Q: A histidine sits on a helix in the site under study, part of a DNA-directed RNA polymerase from Microsporidia. What does a minibinder need to fit around it?

The target is: MDSGDASSIDESSDNNVEVIEKMVAEVKVENAERRTLPRMTKYEKAHVLGVRASQLSAGAPPFVDIGNESNPLKIAGLELNEKKIPFIIRRRLPDGSFEDWAIDELLVPGVDFQ

The 80-residue starting binder is: SDDDDDVTIILPIIPKLPGFDDDFRIIVPMQVSIENFESDKEIALALGDLPGSEKAKKKVERILDKLEKRFEKLKKKRAQ

Predicted complex (target, then binder):
Amino acid sequence: MDSGDASSIDESSDNNVEVIEKMVAEVKVENAERRTLPRMTKYEKAHVLGVRASQLSAGAPPFVDIGNESNPLKIAGLELNEKKIPFIIRRRLPDGSFEDWAIDELLVPGVDFQ
Amino acid sequence: SDDDDDVTIILPIIPKLPGFDDDFRIIVPMQVSIENFESDKEIALALGDLPGSEKAKKKVERILDKLEKRFEKLKKKRAQ
């Protein structure tokens, strides 16, 4: 399967969406060396929910039992409560390096603390 | 056969929402599979359309078009 075409022709002057097929070398902080707090911020939470709600509105199947719920944002909240959203939060550090955090590695405001 | 691998690709999409802060990005490892291609395509295009950048959407469309052609070839081989 050839999946390498997305990033080669027209690099992102775009403000809206990037598709990453090949990573330009940036310095990743190893998981054991991560220094930011293992708590999702309210801003990260809002973005995760917004992105997931968009997927659900476009027809993505939920990862959790939603009962009778039909509101995509509320469904995304249920998924986040169970940490079943398979996203990565990439935090950019002031020195130009980055940390990657899976959702299930983070304490979630309104779920795990407040 | 040597070319019958089930094809599922991870499409890492970084959507930019209104009010996005450069302090962090959300990486969405979108699975696009031969079996669910049409529904996976619709979901990927929706993320490519957030919040309205034609260049980003065109990149997603080009990737999906190439995947579709490859998946159609694989479907024909499996049917034969």

A: We can compare each mutant with the reference, the best design so far. All structures and outcomes here are computed, and none is measured in a lab. Replacements are always in the binder.

Q: What does I to L at position 63 do?

A: Predicted binding is about the same. I63, in the second helix, only grazes target V19, and leucine finds no lasting partner. The pose shifts and binder F24 loses target R91, apparently at little cost.

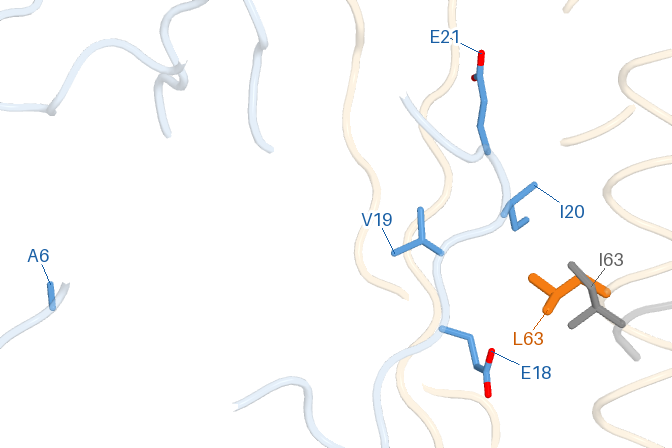
I to L at position 63, with the old side chain gray, the new one orange, and target A6 and E18 to E21 blue. Dashes in these pictures mark polar contacts in a single prediction; the text counts only contacts that most of the models share.

Q: And V to I at position 28?

A: This mutant is a far poorer predicted binder. V28, in the second strand, rests against target F87. Isoleucine keeps that contact but the binder moves, suggesting little room for an extra carbon.

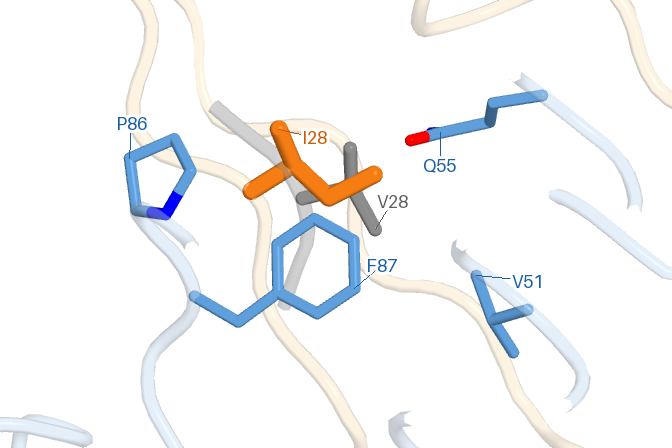
V to I at position 28, beside target V51, Q55, P86 and F87.

Q: What about V to W at position 28?

A: It is predicted to impair binding severely. Where valine meets target F87, the bulky indole probably cannot fit, and the binder has no reliable placement.

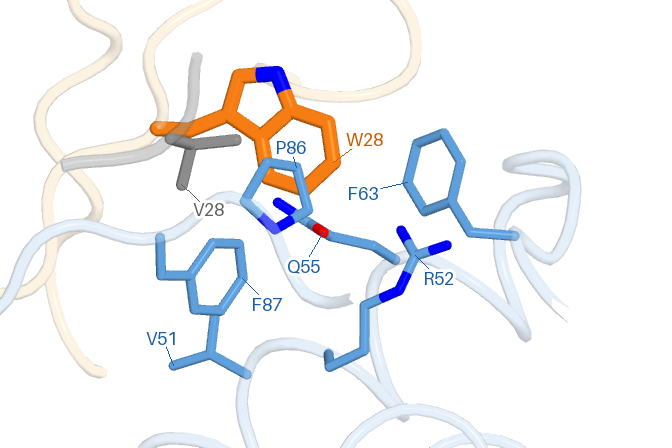
V to W at position 28, with nearby target residues including Q55 and F87.

Q: How does D to K at position 22 fare?

A: It makes a much poorer predicted binder. D22 is a loop residue brushing target R92, and the mutant's docking is uncertain. Lysine may repel that arginine, though so faint a contact hardly explains so large an effect.

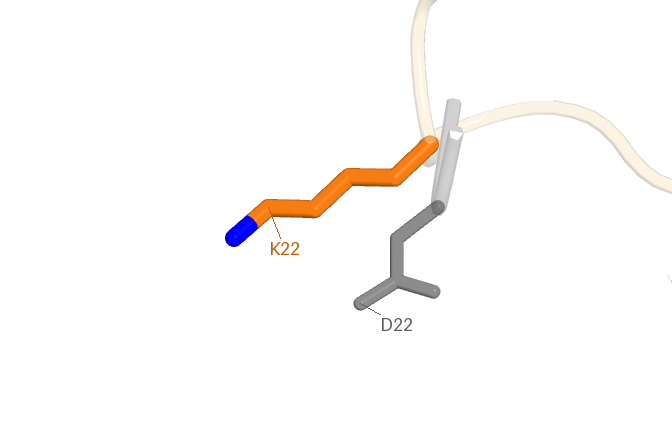
D to K at position 22, with no target residue near enough to draw.

Q: Suppose we combine K to P at position 16, L to I at position 17 and R to E at position 25?

A: Predicted binding holds about level. In the binder's loop, proline gives up lysine's backbone hydrogen bond and packing with target N16 and lies against target H47, which residue 17 leaves. Binder E25 adds a salt bridge to target R92, while F24 loses target R91 as the pose moves. Gains and losses may cancel.

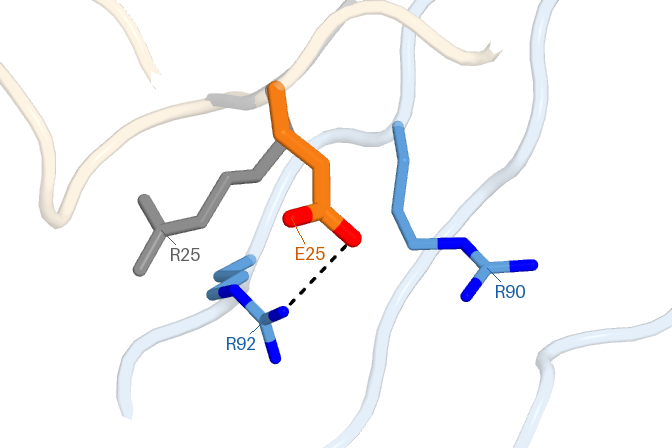
R to E at position 25, with target R90 and R92.

Q: What of F to Y at position 24, I to K at position 26 and L to Y at position 50?

A: Together they are predicted to impair binding greatly, leaving no trustworthy pose. In the reference, F24 nestles among target Y43, E44, H47, I89 and R91, I26 covers target H47 and F87, and L50 skims target N16 and S54. Burying a charge at 26 is a plausible cause, but the replacements cannot be separated.

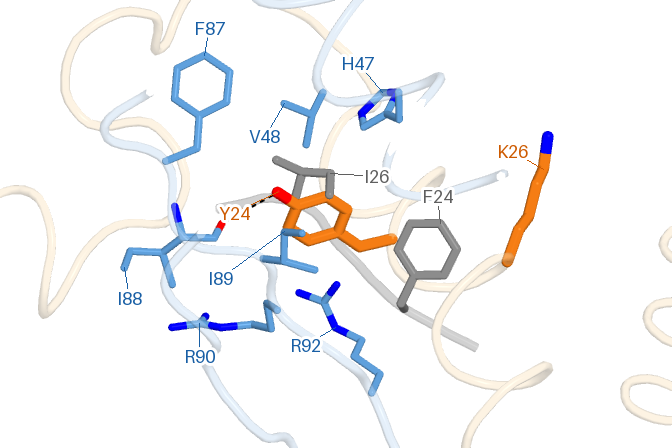
F to Y at position 24 and I to K at position 26, near target residues including H47, F87 and I89.

Q: And V to L at position 28?

A: The result is a far poorer predicted binder. Valine's packing against target F87 gives way to an unsettled complex. Leucine is hydrophobic too, so size and shape seem to matter here.

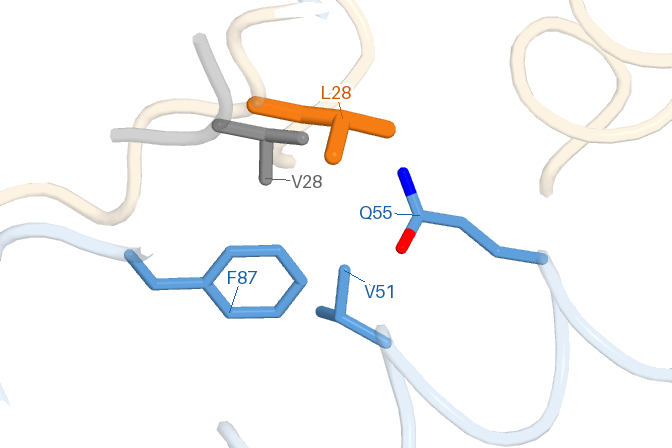
V to L at position 28, overlaid on the reference pose, with target V51, Q55 and F87.

Q: What does R to E at position 25 do alone?

A: It leaves predicted binding essentially unchanged. This strand residue keeps its backbone hydrogen bond to target R90, and glutamate adds packing there and a salt bridge to target R92. The pose shifts and binder F24 loses target R91, perhaps offsetting the charge pairing.

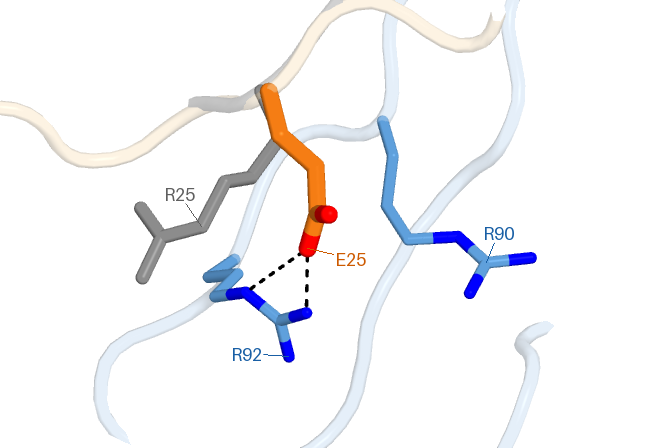
R to E at position 25 alone, beside target R90 and R92.

Q: How about P to I at position 29?

A: A large loss of binding is predicted. P29, in the second strand, sits against target P86 and F87, and with isoleucine no dependable pose emerges. Proline's compact ring may set the local shape.

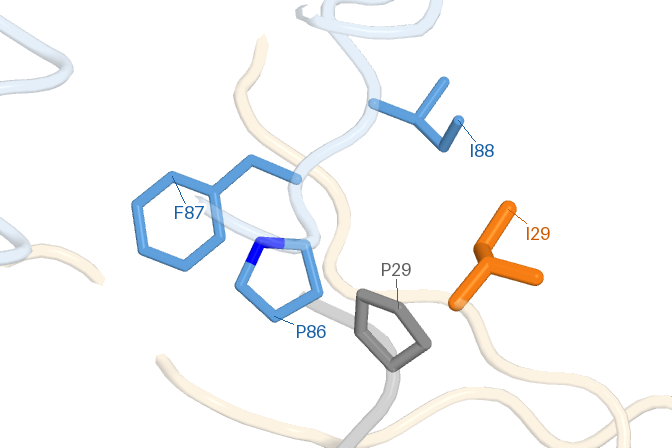
P to I at position 29, with target P86, F87 and I88.

Q: And I to P at position 14?

A: This is a better predicted binder, and it becomes the reference. Loop residue I14 shares a backbone hydrogen bond with target E18, whereas the backbone of P14 bonds to target H47. The binder resettles: T8 pairs with the backbone of target N16 and E18, V7 meets N16, and F24 loses target R91. Proline is rigid and lacks an amide hydrogen, which may favor this new strand pairing.

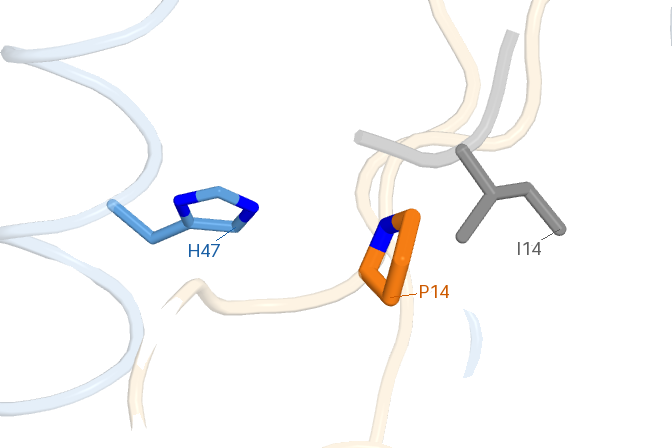
I to P at position 14, with the old binder overlaid on the new pose, beside target H47.

Q: What follows from K to N at position 16, I to F at position 27 and I to S at position 43?

A: They are predicted to impair binding sharply. Binder N16 hydrogen bonds to target H47, which lysine only brushes. However, F27 loses side-chain packing with target I88 despite keeping the backbone bond, and S43, in the first helix, abandons target Q55, A58 and A60. Binder V7 and I63 also lose contacts. Reduced hydrophobic burial is a likely cause, though no replacement is isolated.

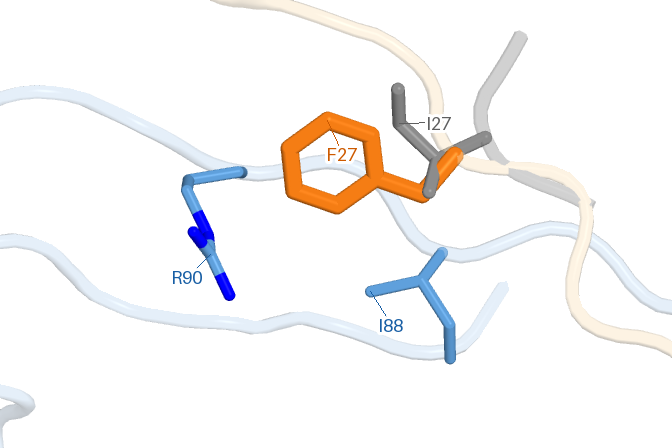
I to F at position 27, with the old binder overlaid on the new pose, near target I88 and R90.

Q: What about D to V at position 6, E to K at position 42 and K to L at position 66?

A: This set is predicted to improve binding, and all three enter the reference. The contacts do not explain why: residue 6 stays marginal near target N16, residue 42 marginal near target A58, and residue 66 without a steady partner. Removing acidic side chains might suit this acidic target.

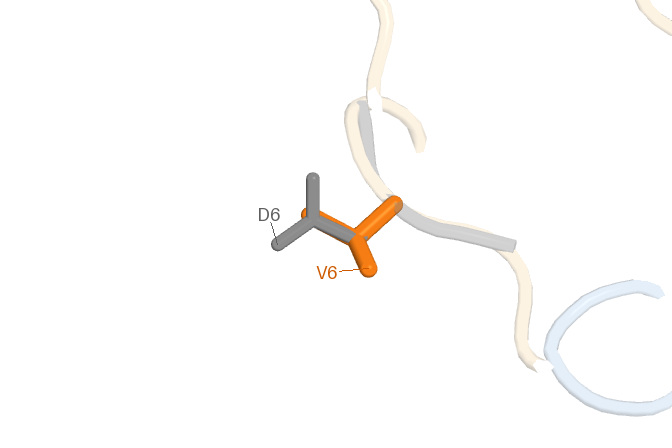
D to V at position 6, with no target residue within drawing range.

Q: And P to M at position 51?

A: It gives a better predicted binder and is carried forward. P51, in the first helix, has no stable target contact, while methionine reaches target I20 and E21. A flexible hydrophobic chain probably suits that surface, and removing proline may steady the helix. Meanwhile binder P29, I43 and I63 lose target P86, G59 and I20, respectively.

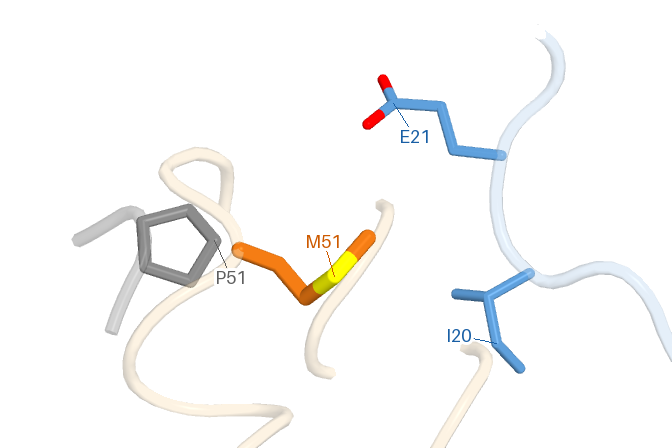
P to M at position 51, with target I20 and E21.

Q: What happens with I to K at position 63?

A: Predicted binding hardly moves, so the reference stands. Isoleucine lies against target E18. Lysine does too, adding a salt bridge to it and reaching target I20, but binder M51 loses I20. Even with extra first-strand packing, the exchange appears even.

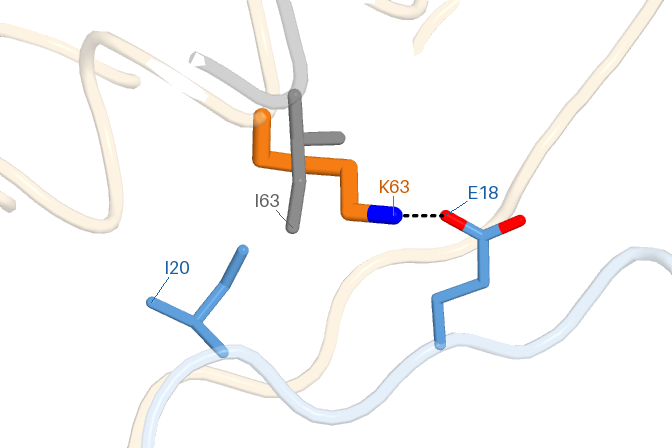
I to K at position 63, with target E18 and I20.

Q: How do I to L at position 9, P to R at position 12 and F to Y at position 20 fare?

A: The mutant is a comparable predicted binder and is not kept. Residue 9 leaves target I20, and residue 20 loosens from target Y43. Residue 12 trades target E21 for hydrogen bonds to N15 and N16 and a salt bridge to E18, but nears the like charge of target R90. Binder T8 now pairs with target I20 and K22, suggesting that this strand tolerates different alignments.

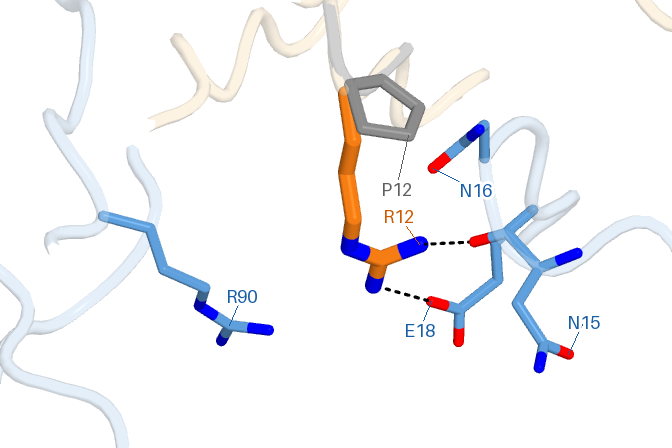
P to R at position 12, with the old binder overlaid on the new pose, near target N15, N16, E18 and R90.

Q: And D to S at position 3, F to H at position 24 and I to W at position 43?

A: That combination is a much poorer predicted binder. Residue 3 loses its backbone hydrogen bond to target N16. H24 keeps target E44 and meets I89, but hydrogen bonds to H47 where phenylalanine packs. W43 exchanges target Q55 for G59, and binder K59 leaves target I20. A polar ring at 24 or bulk at 43 could be responsible, as could the lost bond.

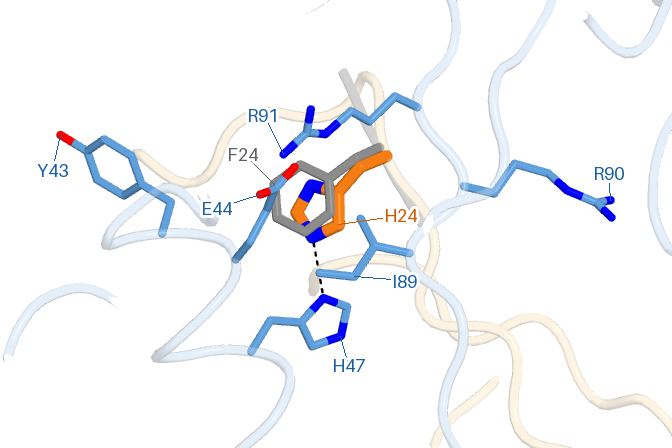
F to H at position 24, among target residues including E44, H47 and I89.

Q: What about I to F at position 10, L to V at position 17 and V to Y at position 28?

A: They are predicted to impair binding heavily. Residue 10's backbone pairing slips from target E18 and I20 to V17 and V19, and binder D3, V7 and T8 lose target N16. Residue 17 drops its faint contact with target Y43. Y28 keeps target F87 and reaches Q55. Crowding at 28 would fit the other mutants there, but the slipped strand may contribute.

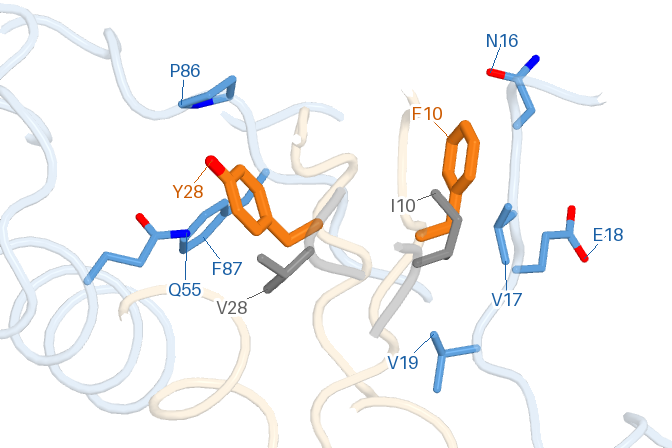
I to F at position 10 and V to Y at position 28, with target N16 to V19, Q55, P86 and F87.

Q: Which design ranks highest overall?

A: The one carrying V6, P14, K42, M51 and L66. It is a far better predicted binder than the start, with a confidently modelled interface.

Its sequence is: SDDDDVVTIILPIPPKLPGFDDDFRIIVPMQVSIENFESDKKIALALGDLMGSEKAKKKVERILDLLEKRFEKLKKKRAQ

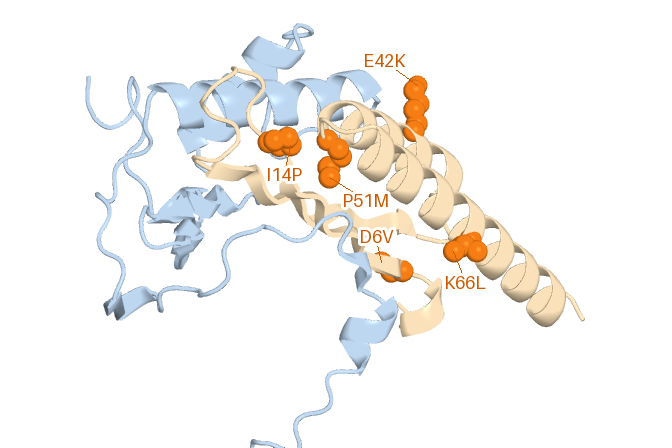
The whole complex, with the target pale blue, the binder pale orange, and side chains that differ from the start as orange spheres.

Q: So what does this target want from a binder?

A: The predictions favor backbone pairing along two stretches: binder T8 and I10 with target N16, E18 and I20, and binder D23, R25 and I27 with target R92, R90 and I88. Around target H47, they favor proline at 14 and appear to prefer hydrophobic F24 and I26. Target F87 is best matched by a small valine at 28, and target I20 and E21 by methionine at 51. Isoleucines at 27 and 43 look worth keeping, although that evidence, as for 24 and 26, comes from combined replacements.

The predictions argue against larger side chains at 28, lysine at 22 and isoleucine in place of P29. Added salt bridges at 12, 25 or 63 bring no clear predicted gain, so close fit and backbone pairing seem to count for more.